Designing a minibinder against a DNA repair methyltransferase

The surface this binder covers is one face of a helix, with a neighbouring strand and loop, on methylated-DNA--protein-cysteine methyltransferase from Chloroflexota. It offers hydrophobic side chains, exposed backbone and several acidic groups. Every structure here is a model, and every verdict on binding comes from calculation, not from experiment.

The target sequence: MNEAFSFDSAIGRITLYCTEAGISQVNLGGSHTELRINNISPILLEASCQINEYLNRQRQVFDLPLDWTAIQGFQRDVLDLTRQIAFGEVLTYGEIARRLGKPAASRAVGAALGRNPMPLLIPCHRVVAANRSLTGYSAADGIKTKAWLLTLEGGKVVGQKLV

The starting binder, 78 residues long: SVEEEVAKLRKELEEKMGKLPPEDQEKVEKKLEPRRKFYGKLEKESGVTEEEILYLARFEKASGDRFINQAKEERKNQ

Here is the predicted structure of the unmutated complex.
């Protein structure tokens, strides 16, 4: 079983991990040791193709099995809603909290998103503050990567705000 | 040789694609082109072996076969 595969992209080095259940982790901007292409699980190579297509505006929706087994409880609820946010659309942390029946939990939503193991595939970059500030991003070059992804999807970012 | 096997895989895919209506051929080509470009980048990385090149060629063939089958299914359902 191949567990990891790395490749260069427009947003830096990407490393993908999988289990028998599917893609389990996406690291953006990591320094993971490069693995040989030979013996790579077909799902890792397919995932890298789809991510490359997305980053080149040739794909808006991923069609990949994801391994959710390590994602439980409140984090699972947050990430399930986040996965449903369409390409080019956003929700606020408060909107996610409200939909979960926990309108006071906006900060907890942010924390759950910061621990997202599969950025891009679960599009946490599509969640912004109520004033549309990007606020943060836990992967790669942080807010710069989030701004880049939102711009890729047709948004406009000025002063760390989606306008 | 690896070169001969890669050429064989590519010829087989081109022959299958050539049997499609021209507009379906174009749809499949548009799906294959970004993948071929991506595989080319992977092959240029330091340390790419002949085994890795053949692996990518086999993966390209499998992807192409899938796109051809999708085009056939779409035509059947129209």
């Amino acid at each position: 079983m191949n567990e990891a595969f790395s490749f260069d992209s427009a947003i830096g080095r990407i490393t993908l991990y999988c289990t028998e259940a599917g893609i389990s982790q996406v690291n953006l901007g990591g320094s993971h040791t490069e693995l040989r292409i030979n013996n790579i699980s077909p799902i890792l190579l397919e995932a890298s193709c789809q991510i490359n297509e997305y980053l080149n505006r040739q794909r808006q929706v991923f069609d990949l099995p994801l391994d959710w087994t390590a994602i439980q409880g409140f984090q699972r609820d947050v990430l399930d809603l986040t996965r449903q946010i369409a390409f080019g659309e956003v929700l606020t942390y408060g909107e996610i909290a409200r939909r979960l029946g926990k309108p006071a939990a906006s900060r907890a939503v942010g924390a759950a998103l910061g621990r997202n193991p599969m950025p891009l595939l679960i599009p946490c970059h599509r969640v912004v503050a109520a004033n549309r500030s990007l606020t943060g991003y836990s992967a790669a070059d942080g807010i710069k990567t989030k701004a880049w992804l939102l711009t890729l999807e047709g948004g406009k970012v000025v002063g760390q705000k989606l306008v | 040789s690896v070169e001969e096997e890669v050429a064989k895989l590519r010829k087989e895919l081109e022959e299958k694609m050539g049997k499609l209506p021209p507009e379906d051929q174009e749809k499949v080509e548009k799906k294959l082109e970004p993948r071929r470009k991506f595989y080319g980048k992977l092959e240029k990385e330091s340390g790419v072996t002949e085994e890795e090149i053949l692996y990518l060629a086999r993966f390209e063939k499998a992807s192409g076969d899938r796109f051809i089958n999708q085009a056939k299914e779409e035509r059947k359902n129209q």

The binder meets this surface mainly through its second and third helices. Each variant mutates the best design so far and is compared with it.

1. What happens with Phe38His+Glu52Lys+Leu56Ala? In the binder's second helix, Phe38 rests against target Phe7, Ser48, Cys49 and Asn52. In the third, Glu52 pairs with target Arg36 and contacts Ile37 and Asn38, while Leu56 covers target Ile37 and Leu45. The predicted effect is strongly negative. His38 hydrogen-bonds to target Ser48, but Lys52 loses the salt bridge and Ala56 makes no lasting contact. Charge reversal and lost hydrophobic surface could both contribute.

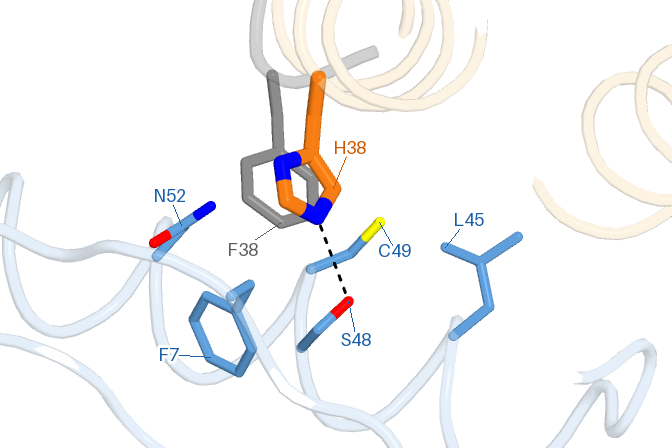
Phe38His near target Phe7, Ser48 and Cys49, with the old side chain in gray, the new one in orange and target residues in blue. Throughout, dashed lines are the polar contacts of just the one model drawn; the discussion ignores those that don't recur across predictions.

2. What if the only mutation is Phe38Asn, exchanging the ring beside target Phe7 and Cys49 for a small amide? Here the predicted effect is large and negative. Asn38 hydrogen-bonds to target Ser48 and Asn52, but the ring's packing is gone. Polar groups must give up water to form such bonds, which probably makes them poor compensation for a buried aromatic surface.

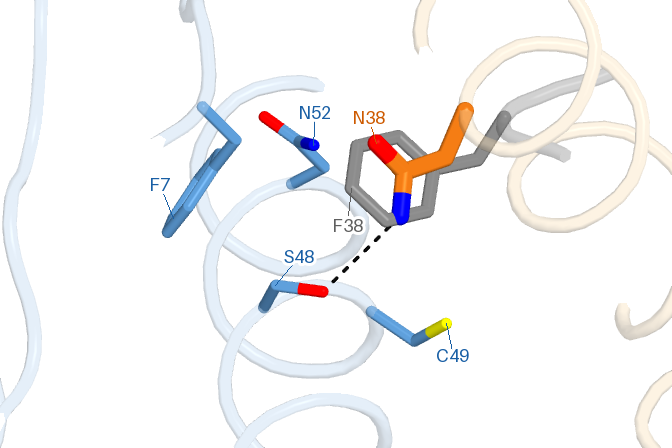
Phe38Asn with target Phe7, Ser48, Cys49 and Asn52.

3. How does Pro34Glu+Leu42Ile+Glu52Tyr fare? Binder Pro34 lies against target Gln58, Leu42 against target Phe5, and Glu52 along the loop carrying target Arg36. The predicted effect is neutral. Glu34 only grazes Gln58, Ile42 reaches target Ile37 as well as Phe5, and Tyr52 leans on Ile37 without the salt bridge. Gains and losses may cancel, or these positions may simply be tolerant.

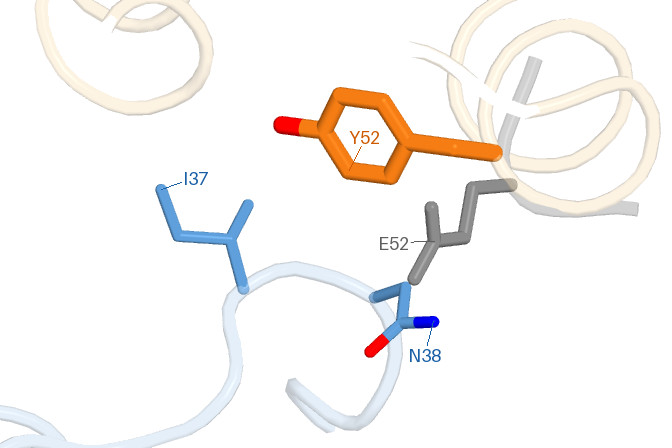
Glu52Tyr beside target Ile37 and Asn38, with the old binder laid onto the new pose.

4. What comes of Glu43Ala+Ser46Gln+Glu52Asp? Binder Glu43 and Ser46, both in the second helix, have no consistent target partner, whereas Glu52 holds target Arg36 and the Ile37 backbone. The predicted effect is positive, and all three mutations are carried forward. Ala43 brushes target Ile37, Gln46 hydrogen-bonds to the backbone of target Leu35, and Asp52 keeps the salt bridge while bonding to the backbone of target Asn38. A closer fit to this loop is plausible, though no single mutation can be credited.

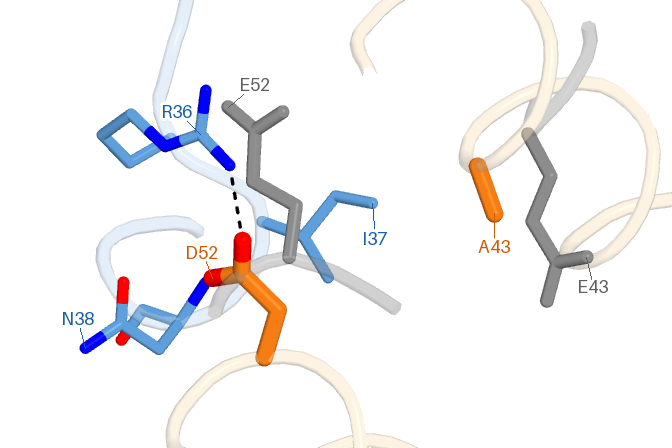
Glu52Asp and Glu43Ala with target Arg36, Ile37 and Asn38.

5. Where does Arg35Ile+Ala43Thr+Asp52Glu lead? Arg35, in the binder's second helix, forms salt bridges with target Glu46 and Glu53 and lies across Cys49. Binder Ala43 and Asp52 sit by target Ile37. This variant has a negative predicted effect. The pose shifts: Ile35 merely rests on Glu53, Thr43 finds no regular partner, and Glu52 moves to target Ile40 and Leu45. Losing the salt bridges is a likely cost, but the other mutations and the movement complicate that reading.

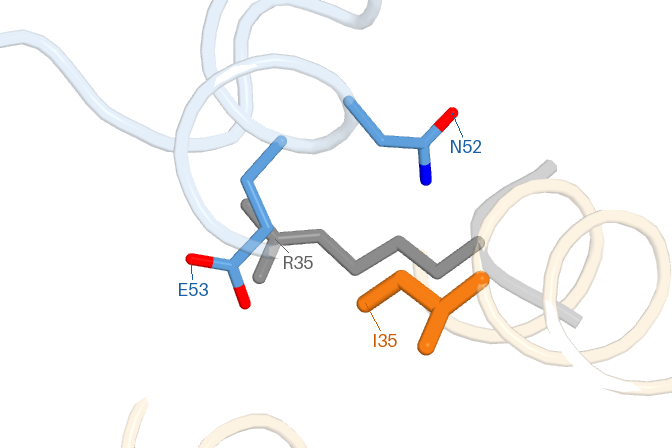
Arg35Ile near target Asn52 and Glu53, with the old binder superimposed on the new pose.

6. Do the conservative mutations Val48Leu+Asp52Glu+Asp65Glu make a difference? Binder Val48, in the loop between the two helices, skims target Ile37. Asp52 engages target Arg36, Ile37 and Asn38, and Asp65 has no stable contact. The predicted effect is negative. Leu48 and Glu65 add no contacts, and Glu52 keeps the salt bridge but drops the bond to the Asn38 backbone. The longer acid may fit less well, although contacts elsewhere are both gained and lost.

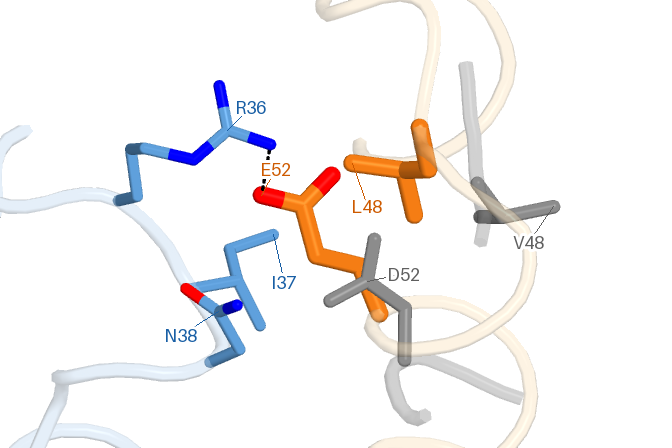
Asp52Glu and Val48Leu with target Arg36, Ile37 and Asn38.

7. How much can a hydroxyl group matter? Tyr39Phe removes one from a second-helix ring that now makes only glancing contact with target Cys49. The predicted effect is positive, and Phe39 joins the best design so far. It settles against target Leu45 and Cys49, while binder Leu56 regains contact with Leu45 and binder Phe59 with target Pro42. A ring without a polar tip probably sits more easily on this hydrophobic patch.

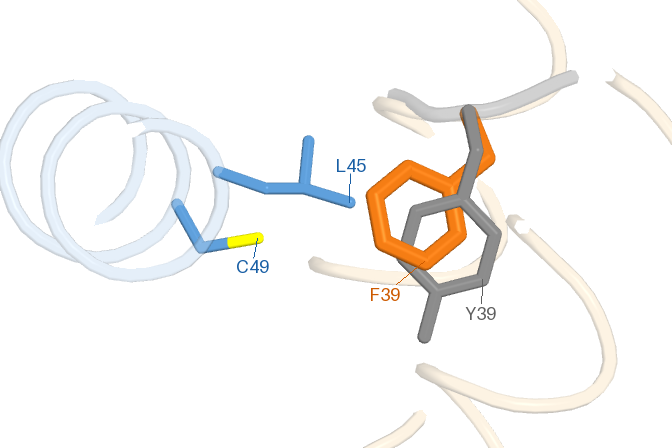
Tyr39Phe with target Leu45 and Cys49.

8. What does the charge reversal Glu51Lys do? Glu51, in the binder's third helix, touches target Asn38 and hydrogen-bonds to it. Neutral is the predicted effect. Lys51 still lies against Asn38 but makes no hydrogen bond, which suggests that neither the bond nor the negative charge contributes much.

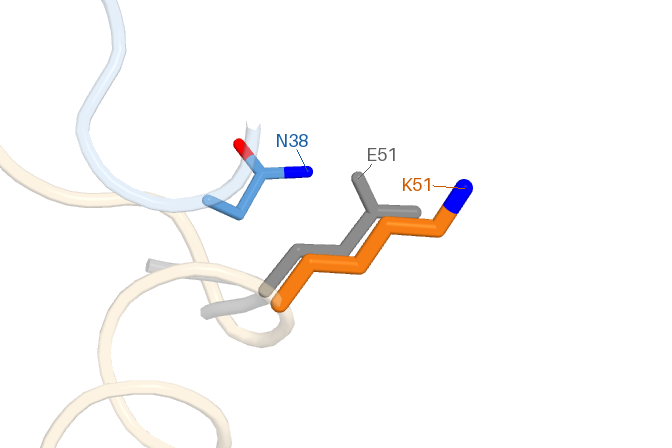
Glu51Lys beside target Asn38.

9. What follows from Arg35Thr+Lys41Phe+Phe59Glu? Binder Arg35 bridges target Glu46 and Glu53, and Lys41 hydrogen-bonds to the backbone of target Asp8. Phe59, in the third helix, covers target Pro42, Leu45 and Glu46. The predicted effect is severely negative. The binder can no longer be placed reliably, so its new contacts are unknown. Removing a positive charge and putting an acid near target Glu46 are both plausible causes.

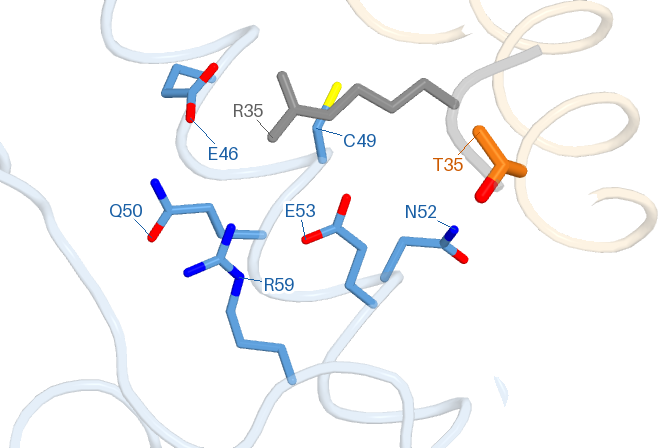
Arg35Thr with target Glu46, Cys49, Glu53 and their neighbours.

10. How does the site over target Pro42, Leu45 and Glu46 respond to a larger ring, Phe59Trp? The predicted effect comes out negative. Trp59 touches the same residues as the phenylalanine, so the contacts do not explain the result. Its bulk or shape may suit the space less well.

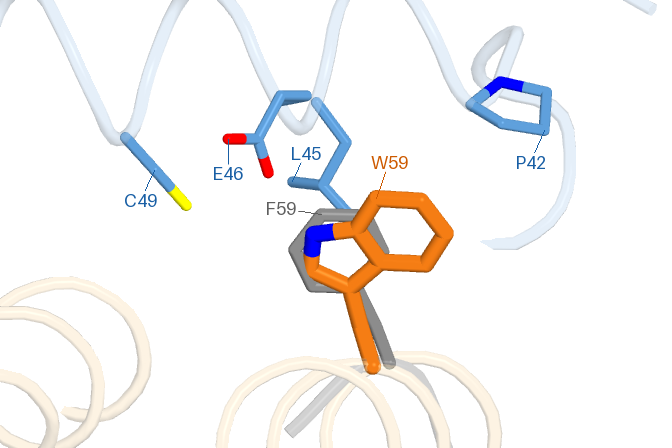
Phe59Trp with target Pro42, Leu45, Glu46 and Cys49.

11. What about Asp52Ser+Leu56Met+Arg66Asp, all in the binder's third helix? In the best design so far, Asp52 touches target Ile37 and bonds to the Asn38 backbone. Leu56 spans target Ile37 and Leu45, and Arg66 pairs with target Glu46. Together the mutations have a negative predicted effect. Ser52 hardly reaches the loop, Met56 keeps only Ile37, and Asp66 has no lasting partner. Each gives something up, so the cost may be shared.

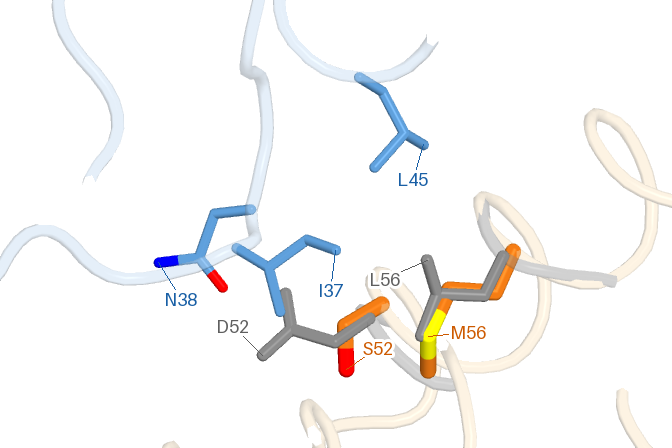
Asp52Ser and Leu56Met with target Ile37, Asn38 and Leu45.

12. What if Glu51Asp shortens the acid that hydrogen-bonds to target Asn38? The predicted effect is negligible. Asp51 only just reaches Asn38, and the bond disappears. Taken with the lysine variant, this suggests that the bond is dispensable.

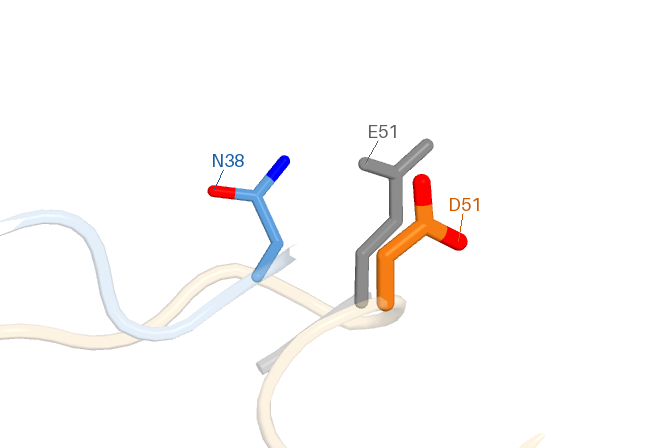
Glu51Asp beside target Asn38.

13. How does Phe38Met, a flexible hydrophobic chain, compare with the ring against target Phe7, Ser48, Cys49 and Asn52? Its predicted effect is negative, though less so than for asparagine earlier. Met38 retains Phe7 and Ser48 but loses the others, and binder Pro34 and Leu56 also shed contacts. Hydrophobicity seems to help only partway, with the broad, flat ring supplying the rest.

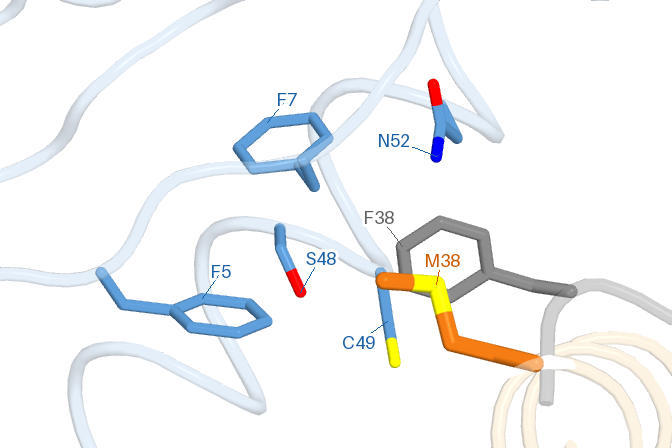
Phe38Met with target Phe5, Phe7, Ser48, Cys49 and Asn52.

14. What does Arg35Glu do by itself? The binder's arginine pairs with target Glu46 and Glu53, but it also sits near the like charge of target Arg59. The predicted effect is sharply negative. Glu35 still lies on target Cys49, yet the salt bridges are gone and its charge now faces Glu46. The target's acids appear to matter more here than its arginine.

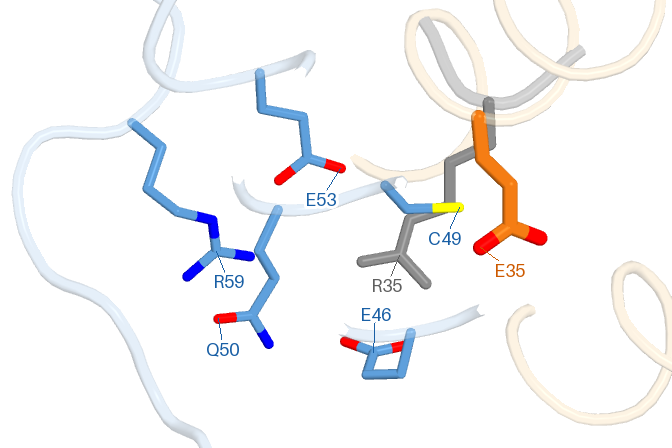
Arg35Glu with target Glu46, Cys49, Glu53 and Arg59.

15. And a similar reversal one helical turn earlier, Lys31Glu, where the binder's lysine lightly touches target Glu53? For this variant the predicted effect is neutral. Glu31 has the same faint contact. Charge probably counts for little this far out on the rim, where water screens it.

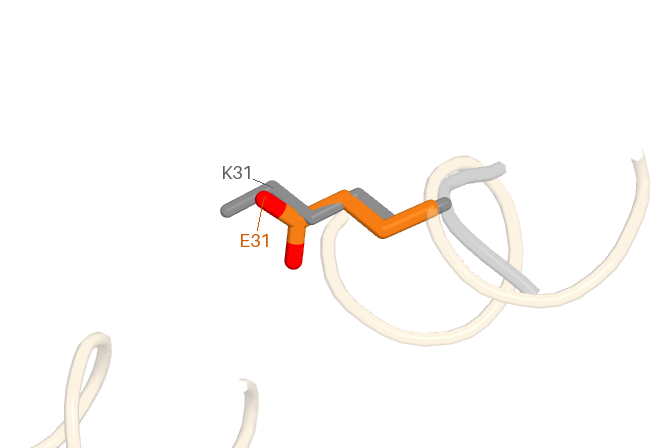
Lys31Glu, with no target residue close enough to be drawn.

16. What happens when Lys41Gln replaces the second-helix lysine that bonds to the backbone of target Asp8? The predicted effect amounts to no real change. Gln41 makes no persistent target contact, so the original bond seems to be worth little, perhaps because water readily takes its place.

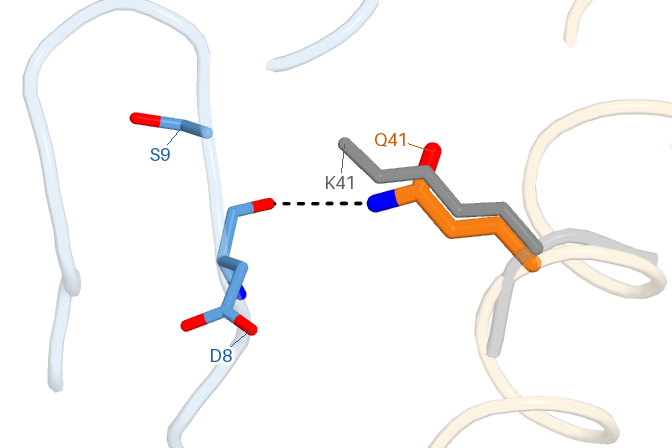
Lys41Gln with target Asp8 and Ser9.

17. How does Phe59Lys fare, given that the binder's ring covers both the acidic target Glu46 and the hydrophobic Pro42 and Leu45? The predicted effect is negative, and by a wide margin. Lys59 touches only Leu45 and forms no salt bridge, while binder Leu56 loses its own contact with Leu45. The position seems to need a well-fitting nonpolar face more than a complementary charge.

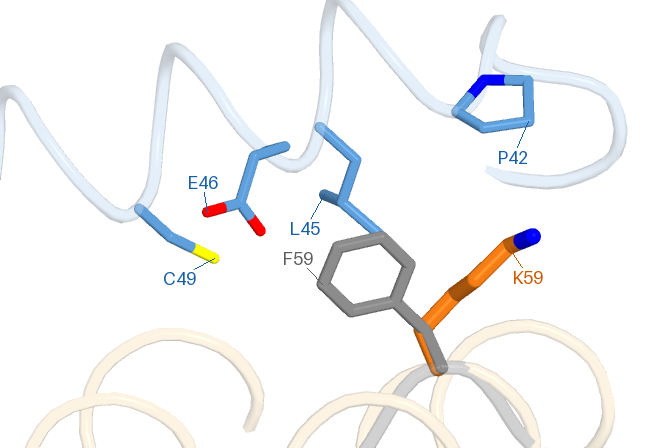
Phe59Lys with target Pro42, Leu45, Glu46 and Cys49.

18. What results from Phe39Tyr+Gln46Ser+Asp52Glu, which restores three starting residues? Binder Phe39 rests on target Leu45 and Cys49. Gln46 now touches target Leu35 and bonds to the Ser6 backbone, and Asp52 holds target Ile37 and Asn38. The predicted effect is heavily negative. Tyr39 keeps the ring's partners, Ser46 lets go of the target, and Glu52 forms a salt bridge with target Arg36 while bonding to the Ile37 backbone. The returning hydroxyl and the lost glutamine contacts may both hurt, and the salt bridge does not offset the loss.

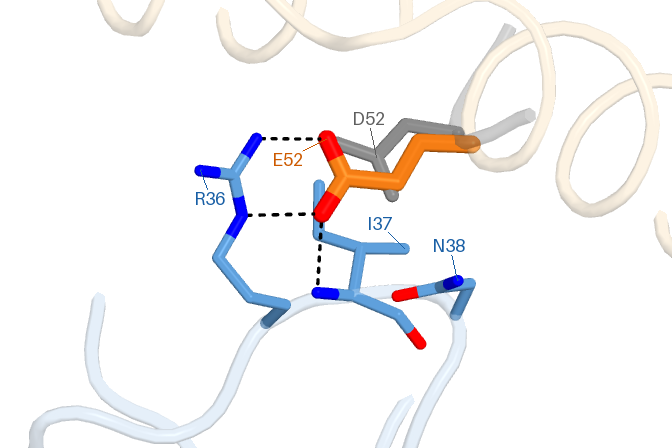
Asp52Glu with target Arg36, Ile37 and Asn38.

The best design overall is variant 7, carrying Tyr39Phe+Glu43Ala+Ser46Gln+Glu52Asp. Its predicted binding is far better than that of the starting binder, and its interface is modelled with confidence.

Its sequence: SVEEEVAKLRKELEEKMGKLPPEDQEKVEKKLEPRRKFFGKLAKEQGVTEEDILYLARFEKASGDRFINQAKEERKNQ

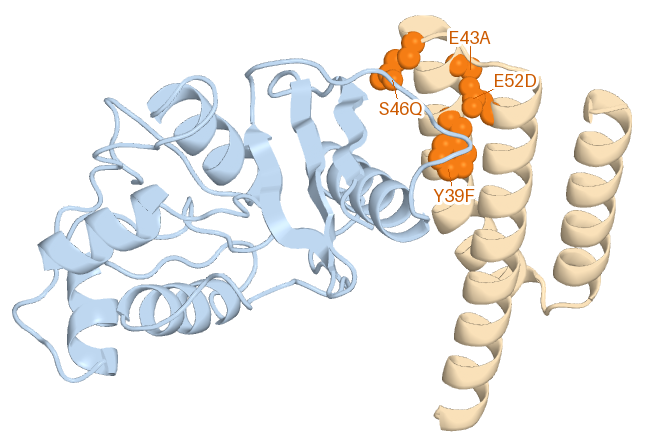
The whole final complex, with the target in pale blue, the binder in pale orange and the side chains that differ from the start as orange spheres.

So what does this target want from a binder? The predictions favor phenylalanine at binder positions 38, 39 and 59, covering target Phe7 and the helix face around Pro42, Leu45 and Cys49. They also favor a positive charge at binder position 35, where arginine reaches target Glu46 and Glu53. Single mutations support each of these choices.

With less certainty, because these positions changed only in combination, the predictions favor keeping binder Leu56 over target Ile37 and Leu45, Arg66 beside target Glu46, and Gln46 and Asp52 within reach of the target's backbone. Binder positions 31, 41 and 51 tolerate the mutations tried.

The changes to avoid, on this computed evidence, are an acid at binder position 35, a polar or flexible replacement for the ring at 38, a hydroxyl on the ring at 39, and either a charge or a larger ring at 59.